Editing a nanobody against a DUF2249 domain-containing protein

The target, a DUF2249 domain-containing protein from Actinomycetes, has this sequence: MPHDLPLTEPGTHGCGCHDTGLPTLDARVIPGAIRHGAILGALSQVRPGAGMILVAPHDPLPLLAQVRETFGEGVEIGYVDREADLAAGDGVRVTLTKTHP

The starting binder, a nanobody, has this sequence: QVQLAETGGGLVQPGGARTLSCAASESITNFHVVGWYRQAPGKPRELVAEIILGRMLQYGDSLKGRFTISRDNAANTVNLQMNNLAPEDTALYYCNAVWATDDFTTHYWGQGTQVTVSS

Predicted starting complex, target first:
């Protein structure tokens, strides 16, 4: 990745308010017919050592099985807080991290 | 139609150990999640341990160091090793299996096996 000018932060950086570091893909607004493809496509573009957060409308077990099948050990799958998210019913947050250095 | 059968319950002295086993009527690898829950009288059912997608382990609060979940694909069982049992662990223990589609999630439950810890 070449360095772009400027290096200035586009907006708030260090307030303690933007420390997530991971881009979020909200699958709840993606039509079901293309949802899996959109998610797998986005994940294929994530660089090694980087990751993304997926927000699914309910526990995305079939998709996560497909991620495992497609990327194997190259993607680490985790939940932000599976029990709390399932209980709240307002989207399940999953971390998907490319594991190679 | 999926059937889960728990075994291994019974009376245990405080500090004791016990292994629970859950046999399934079809391959346990067919499910996205397999695990154990428990319910003490008058309390809601709570997570004890589960294996998500065959790899990710999750334990109920404060149980990780004392309880270990494993699965034995050859025996087609999901096992819960419980150590250092205390009266607070007295409950009906349920095997749980989860199958999901993009549209819905289905839970299968066993009948439960009682574990009673008394001094």
């Amino acid at each position: 990745m070449p360095h772009d000018l400027p290096l200035t932060e586009p907006g708030t950086h260090g307030c303690g308010c933007h420390d997530t570091g991971l881009p979020t893909l909200d699958a709840r607004v993606i039509p079901g017919a293309i949802r899996h493809g959109a998610i797998l496509g986005a994940l294929s573009q994530v660089r090694p050592g980087a990751g993304m957060i997926l927000v699914a409308p309910h526990d995305p077990l079939p998709l996560l099985a497909q991620v495992r099948e497609t990327f194997g050990e190259g993607v680490e799958i985790g939940y932000v807080d599976r029990e709390a998210d399932l209980a709240a019913g307002d989207g399940v947050r999953v971390t998907l991290t490319k594991t190679h250095p | 139609q999926v059937q889960l059968a728990e075994t291994g319950g019974g009376l245990v002295q405080p500090g004791g150990a016990r292994t629970l086993s859950c046999a399934a009527s079809e391959s346990i690898t067919n499910f996205h999640v397999v695990g154990w829950y428990r319910q003490a009288p008058g309390k809601p059912r709570e997570l004890v341990a589960e294996i998500i997608l065959g790899r990710m382990l999750q334990y109920g609060d404060s149980l990780k160091g004392r309880f270990t979940i494993s699965r034995d694909n050859a025996a087609n069982t999901v096992n819960l090793q419980m150590n250092n049992l205390a009266p607070e662990d007295t409950a009906l223990y349920y095997c749980n299996a989860v199958w999901a589609t993009d549209d819905f999630t289905t839970h299968y439950w066993g009948q439960g096996t009682q574990v009673t810890v008394s001094s």

Residues are numbered sequentially along each chain, not by an antibody scheme. The target site includes helical residues (His36, Leu61, Pro62, Leu64, Ala65, Arg68, Arg82 and Glu83), a strand (Ile77 to Tyr79) and a loop (His58 and Asp59). The binder's CDR1 rests against Leu61 and Pro62, its CDR2 spans Leu61, the strand and both arginines, and its CDR3 reaches Leu61, Pro62 and His36.

All structures here, and every gain, loss or tie in binding, are computed rather than measured. Each trial edits the baseline, meaning the best design so far, and is compared with it.

Trial 1 makes I52K and D103S, and this variant seems, by prediction, to bind far less strongly than the baseline. The binder's Ile52, in CDR2, lies against the target's Tyr79 and Arg82, while Asp103 in CDR3 only grazes His58. The variant cannot be placed reliably on the target. A positive lysine beside Arg82 is a plausible cause, but the two edits cannot be separated.

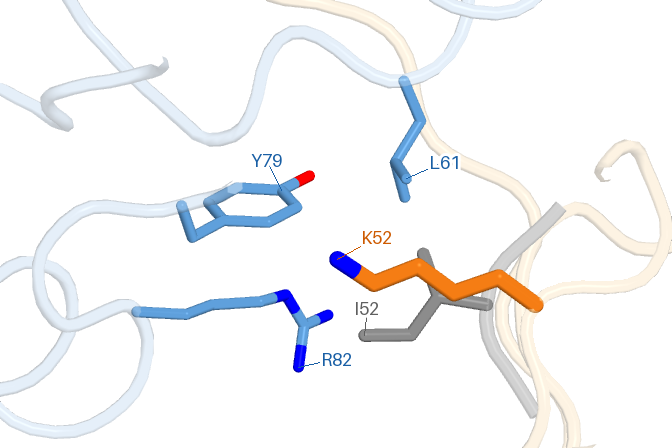
I52K is laid onto the earlier design's pose near target Leu61, Tyr79 and Arg82, with the old side chain gray, the new one orange and target residues blue. Only one of the repeated predictions is pictured each time, with dashes for its possible hydrogen bonds; some don't hold up in repeat predictions, and the text doesn't count them.

Trial 2 makes V33I, which pushes predicted binding upward. Valine and isoleucine at this CDR1 position both touch the target's Leu61. Isoleucine keeps valine's branching near the backbone and adds a carbon, so it probably fills the space beside that greasy side chain better. V33I joins the baseline.

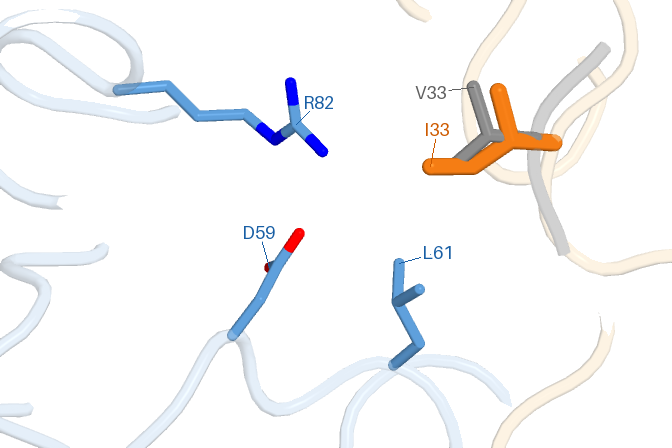
V33I is shown with target Asp59, Leu61 and Arg82.

For the binder carrying I33V and I52Y in trial 3, modelled association is strongly disfavored relative to the baseline, and no dependable pose emerges. Since I33V merely restores the starting valine, which allowed a defined interface, the loss of the pose points to I52Y. A tyrosine ring may not fit where isoleucine meets the target's Tyr79 and Arg82.

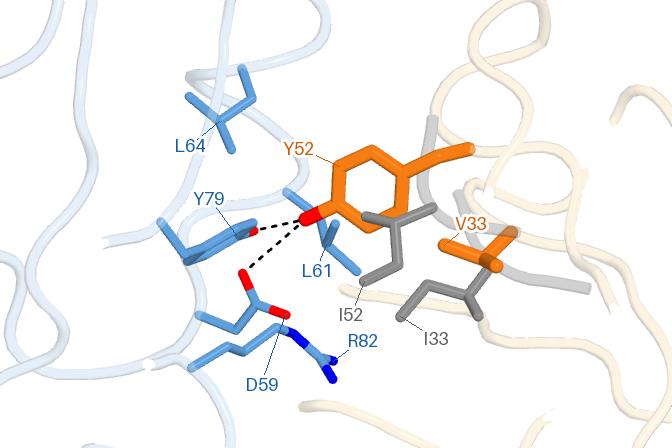
I52Y and I33V are shown with target Asp59, Leu61, Leu64, Tyr79 and Arg82.

Trial 4 brings R55E and T105E, and predicted binding improves. The binder's Arg55, in CDR2, forms a salt bridge with the target's Glu73 but sits close to the similarly charged Arg68. Glu55 bridges to Arg68 instead. In CDR3, Thr105 has no lasting contact, and Glu105 brings a negative charge near the target's Asp59. Turning repulsion into attraction at position 55 is the likelier source of the gain, though it is not tested alone. Both edits are carried forward.

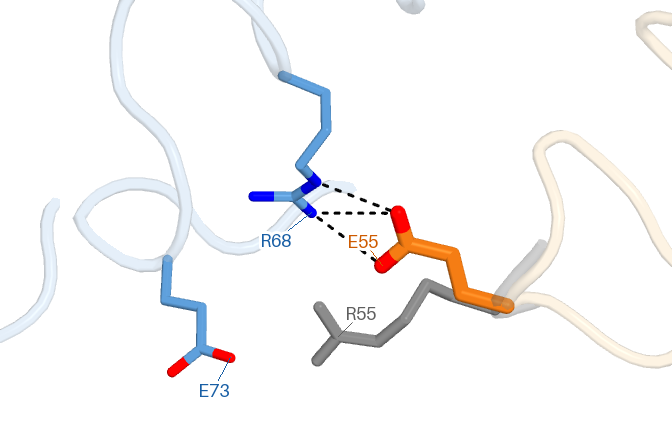
R55E is shown with target Arg68 and Glu73.

In trial 5 the binder is changed by E50D, with essentially no net effect on computed binding. Glutamate and the shorter aspartate both form a salt bridge from CDR2 to the target's Arg82, so this pairing appears to tolerate either length. The baseline keeps Glu50.

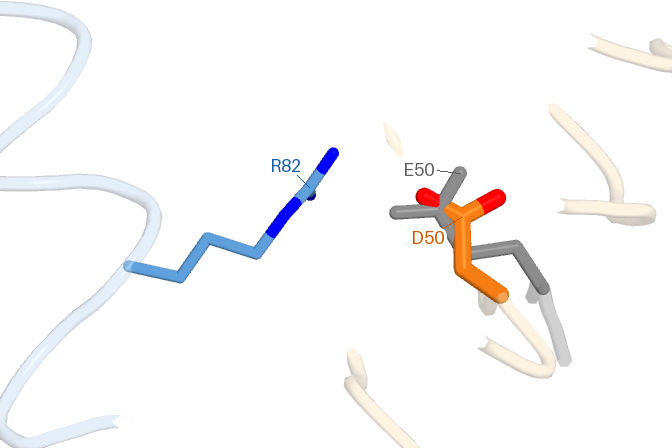
E50D is shown with target Arg82.

Trial 6 combines I52T and T101F, which are predicted to make the binder stick much less tightly. Threonine puts a smaller, polar side chain where Ile52 leans on the target's Arg82, and phenylalanine puts a large ring where Thr101 of CDR3 just brushes Pro62. Either could do harm, and the variant's placement is too uncertain to say which.

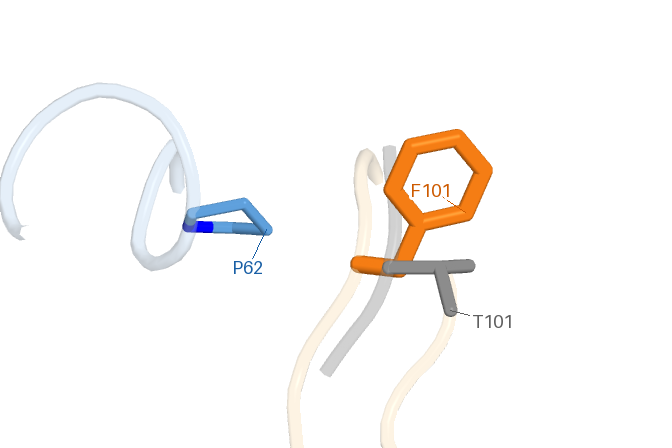
T101F is laid onto the earlier design's pose beside target Pro62.

Trial 7 makes Q58E, and the variant is expected to bind about as strongly as the baseline. Gln58 in CDR2 has no steady partner here, and glutamate makes only glancing contact with the target's Arg82 and Glu83. Attraction to one may offset repulsion from the other. Gln58 stays.

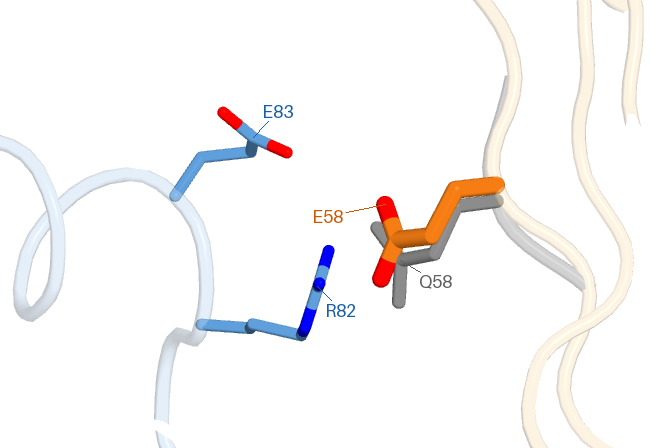
Q58E is shown with target Arg82 and Glu83.

Trial 8 makes H32V, which drives predicted binding sharply downward. His32 in CDR1 rests on the target's Leu61 and Pro62, whereas valine reaches only Leu61. The binder's Met56 also loses Ile77, and its Ala100 loses Leu61. With contacts lost in all three loops, His32 may help seat the whole binder.

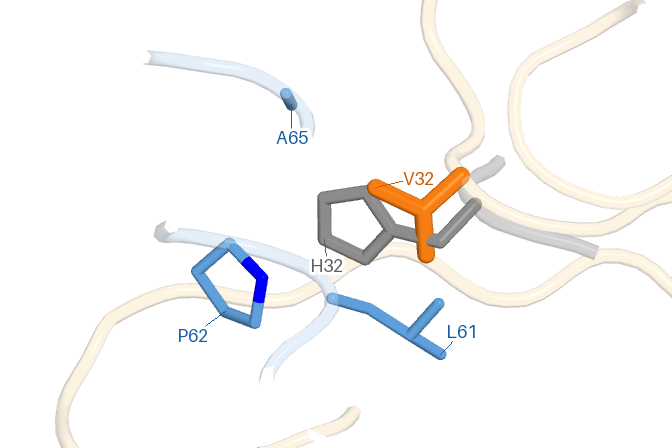
H32V is shown with target Leu61, Pro62 and Ala65.

With E50Y and I52L in trial 9, computed association is heavily disfavored. Tyrosine removes the charge that pairs with the target's Arg82, and leucine moves the branch point of the other side chain resting on that arginine. The variant has no trustworthy pose, and the loss cannot be assigned to either edit.

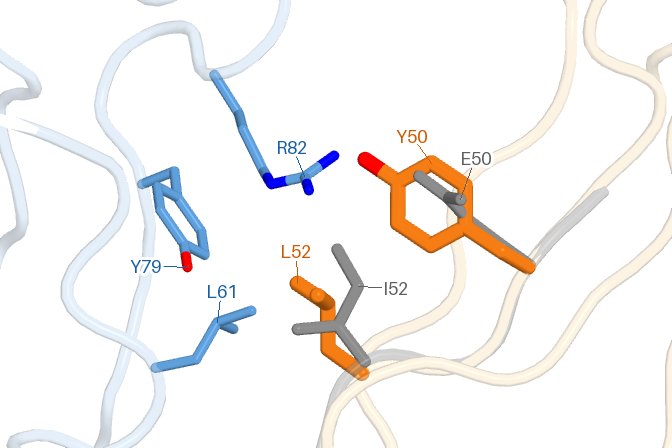
I52L and E50Y are laid onto the earlier design's pose near target Leu61, Tyr79 and Arg82.

Trial 10 makes I52V, and predicted binding worsens greatly. In this baseline Ile52 contacts the target's Arg82, while valine contacts Tyr79 instead. The edit removes just one carbon and comes alone. Together with the larger tyrosine in trial 3, it suggests that position 52 needs a close match in size and shape.

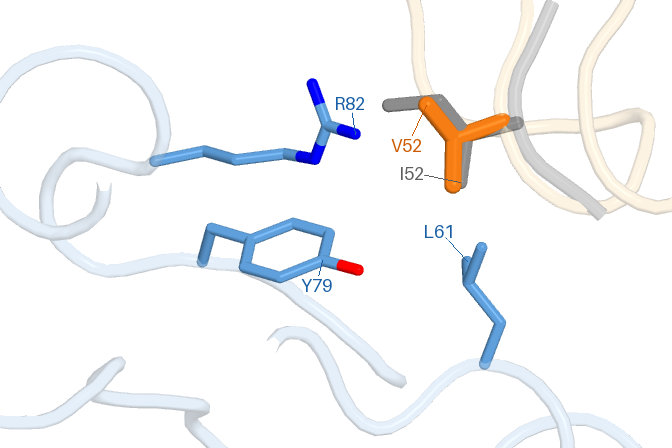
I52V is shown with target Leu61, Tyr79 and Arg82.

In trial 11 the binder receives E55I and D102S, and a large impairment is predicted. Ile55 still touches the target's Arg68 but cannot form the salt bridge. Asp102 in CDR3 hydrogen-bonds to His36 and has a backbone hydrogen bond with His58, whereas serine only skims His58 and Pro62. Polar anchors go from both loops together, so their separate worth is unknown.

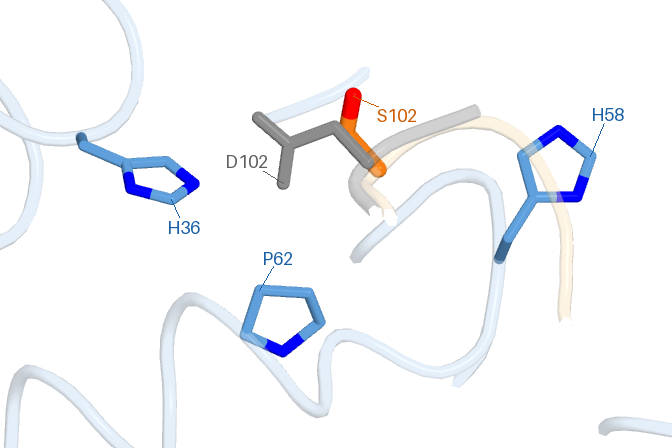
D102S is shown with target His36, His58 and Pro62.

Trial 12 pairs L53E with D103E, and the binder is modelled to hold on far less tightly, with no reliable pose. Leu53 in CDR2 nestles against the target's Leu61, Leu64 and Ala65, while Asp103 has no persistent contact. Burying a charge on that nonpolar patch is costly, which makes L53E the likelier cause.

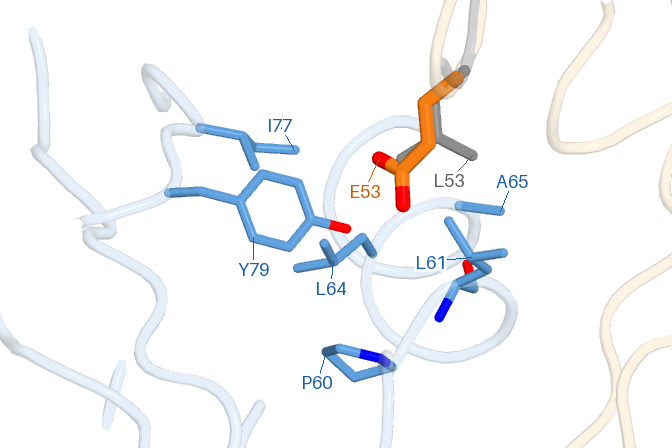
L53E is laid onto the earlier design's pose near target Leu61, Leu64, Ala65, Ile77 and Tyr79.

Trial 13 makes M56L and F104A, and this variant is predicted to bind more strongly than the baseline. Met56 in CDR2 lies along the target's Ile77, Gly78 and Tyr79, and leucine keeps Ile77 and Tyr79. Neither residue at CDR3 position 104 has a steady target contact. The less flexible leucine may settle more easily on the strand, but the contacts do not explain the gain, and F104A could act indirectly. Both edits enter the baseline.

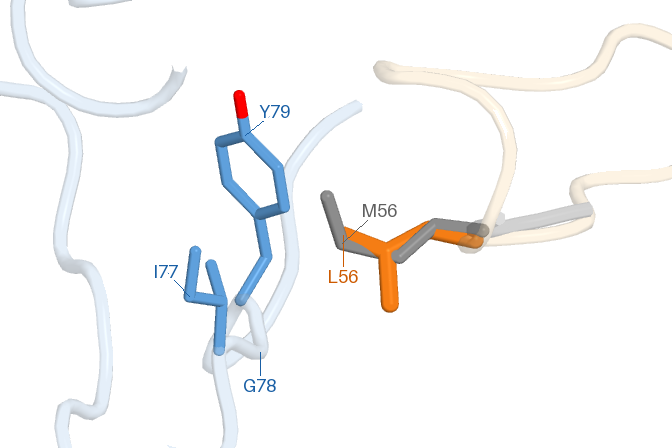
M56L is shown with target Ile77, Gly78 and Tyr79.

Trial 14 makes I33L, which moves computed binding downward. Leucine gives up the target's Leu61 and only grazes Arg82. The binder's Leu53 loses Leu61 too, and added packing of His32 on Pro62 and Asp102 on His36 does not compensate. Valine and isoleucine both reach Leu61, so their branching near the backbone probably aims the side chain there.

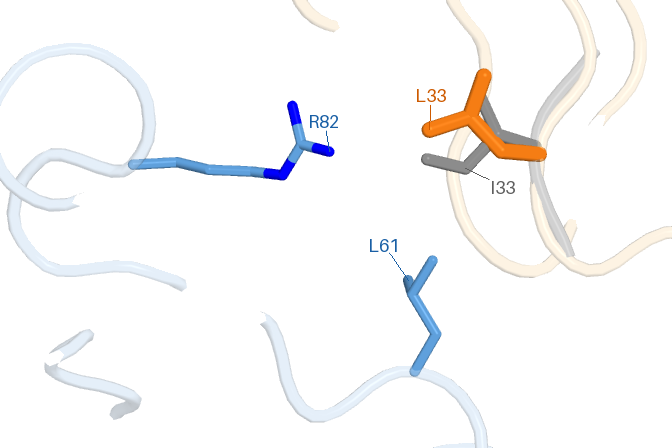
I33L is shown with target Leu61 and Arg82.

For the binder carrying H32W in trial 15, predicted association is far less favorable. In this baseline His32 touches the target's Leu61. Tryptophan adds Pro62 and Ala65, and the binder's framework Leu47 gains Glu83. The contacts do not explain the loss, although the bulky ring may shift how the binder sits. A broader footprint need not mean a better fit.

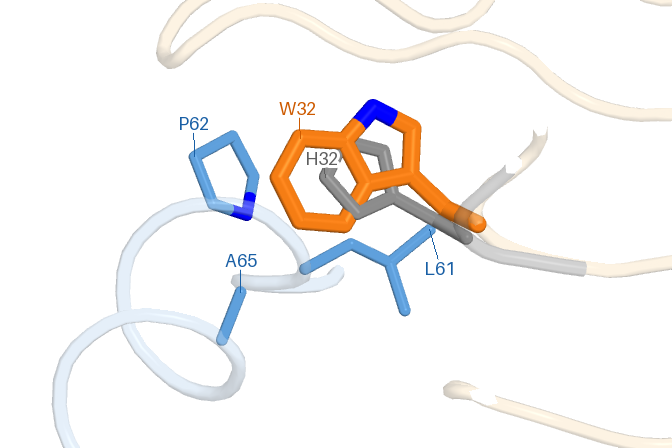
H32W is shown with target Leu61, Pro62 and Ala65.

Trial 16 brings L53M and E105D, and modelled binding worsens considerably. Methionine touches the same target residues as leucine: Leu61, Leu64 and Ala65. Asp105 no longer sits near the like charge of Asp59. Neither change looks harmful from the contacts. Methionine may fill the patch less snugly, but that edit is not isolated.

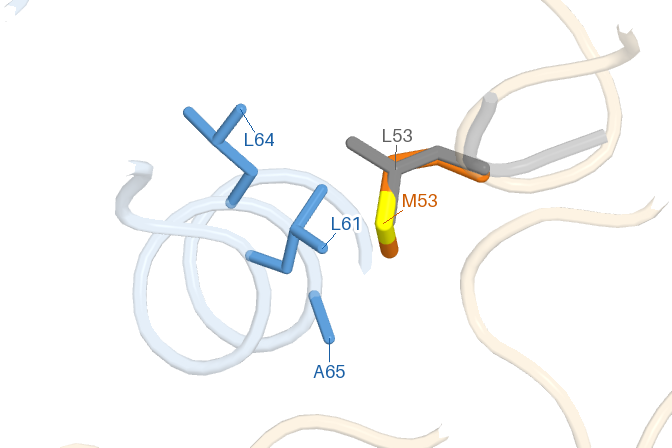
L53M is shown with target Leu61, Leu64 and Ala65.

In trial 17 the binder is changed by A100L and D102I, and a severe drop in predicted binding follows. Ala100 in CDR3 sits against the target's Leu61 and Pro62, where leucine may be too large. Isoleucine cannot make the side-chain hydrogen bond that Asp102 offers His36. The variant's pose is uncertain, so both explanations remain open.

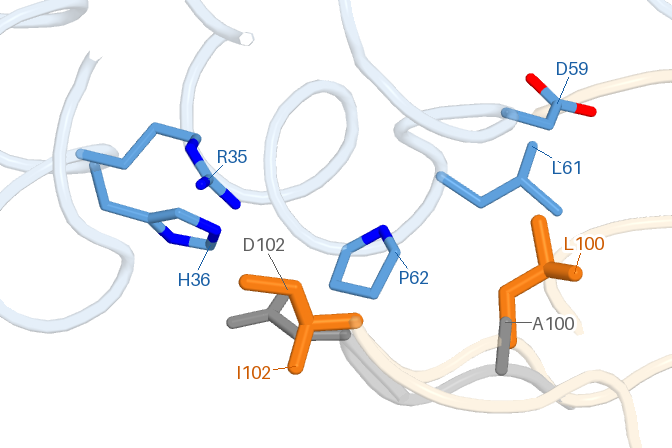
A100L and D102I are laid onto the earlier design's pose near target Arg35, His36, Asp59, Leu61 and Pro62.

Trial 18 makes L56A, which is expected to loosen the binder's grip greatly. Alanine keeps no steady contact where leucine covers the target's Ile77 and Tyr79, and the binder's Leu53 loses Leu61 as well. Methionine and leucine both reach the strand, so this position seems to need a nonpolar side chain of some length.

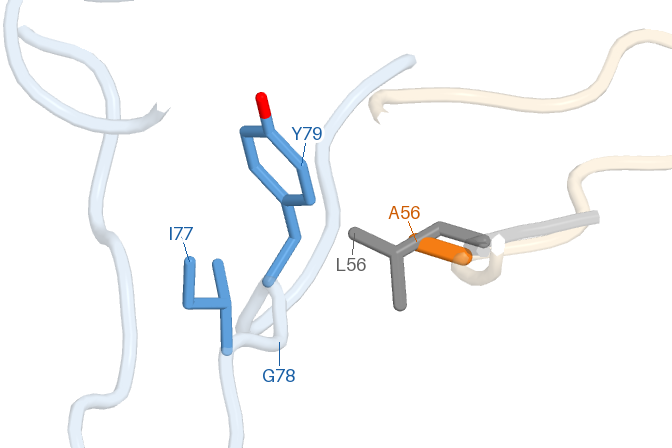
L56A is shown with target Ile77, Gly78 and Tyr79.

Trial 19 makes H32F and A100G, and the variant seems, in the model, to bind far less strongly. Phe32 keeps the target's Leu61 and adds Pro62. Gly100 lacks the methyl group that meets both residues and only brushes Pro62. Losing that methyl, loosening CDR3 or replacing histidine could each contribute.

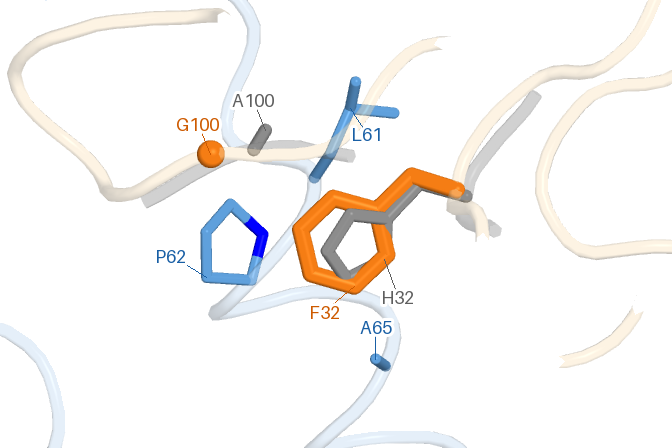
H32F and A100G are shown with target Leu61, Pro62 and Ala65.

The best design overall comes from trial 13 and carries V33I, R55E, M56L, F104A and T105E. It is predicted to bind far better than the start, and its interface is modelled with confidence.

Its sequence is: QVQLAETGGGLVQPGGARTLSCAASESITNFHIVGWYRQAPGKPRELVAEIILGELLQYGDSLKGRFTISRDNAANTVNLQMNNLAPEDTALYYCNAVWATDDAETHYWGQGTQVTVSS

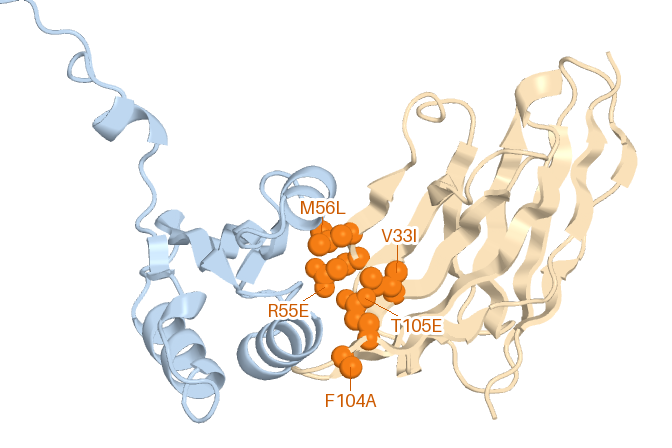
The final complex is shown with the target pale blue, the binder pale orange and the side chains that differ from the start as orange spheres.

The predictions favor a closely fitted nonpolar core around the target's Leu61, formed by the binder's His32, Ile33, Leu53 and Ala100. Isoleucine outperforms valine and leucine at 33, and histidine outperforms valine and tryptophan at 32. Leucine at 53 and alanine at 100 look worth keeping, though their replacements are only tested in pairs. Beside this core, the predictions favor isoleucine at 52, against Tyr79 and Arg82, and a sizeable nonpolar residue such as leucine at 56, against Ile77 and Tyr79.

Around the edge, the favored design offers acids to the target's basic and polar groups: glutamate or aspartate at 50 for Arg82, Glu55 for Arg68 and Asp102 for His36. In the final model the binder's Gln58 also hydrogen-bonds to Arg82 and touches Glu83, though glutamate there does about as well. Like charges remain between the binder's Glu105 and the target's Asp59, and between framework Asp61 and the target's Glu83, with no evidence that either helps.

The predictions argue against resizing positions 32 and 52 or trimming 56 to alanine. More tentatively, they argue against putting a charge on the nonpolar patch, facing the arginines with positive residues, or removing the acidic anchors.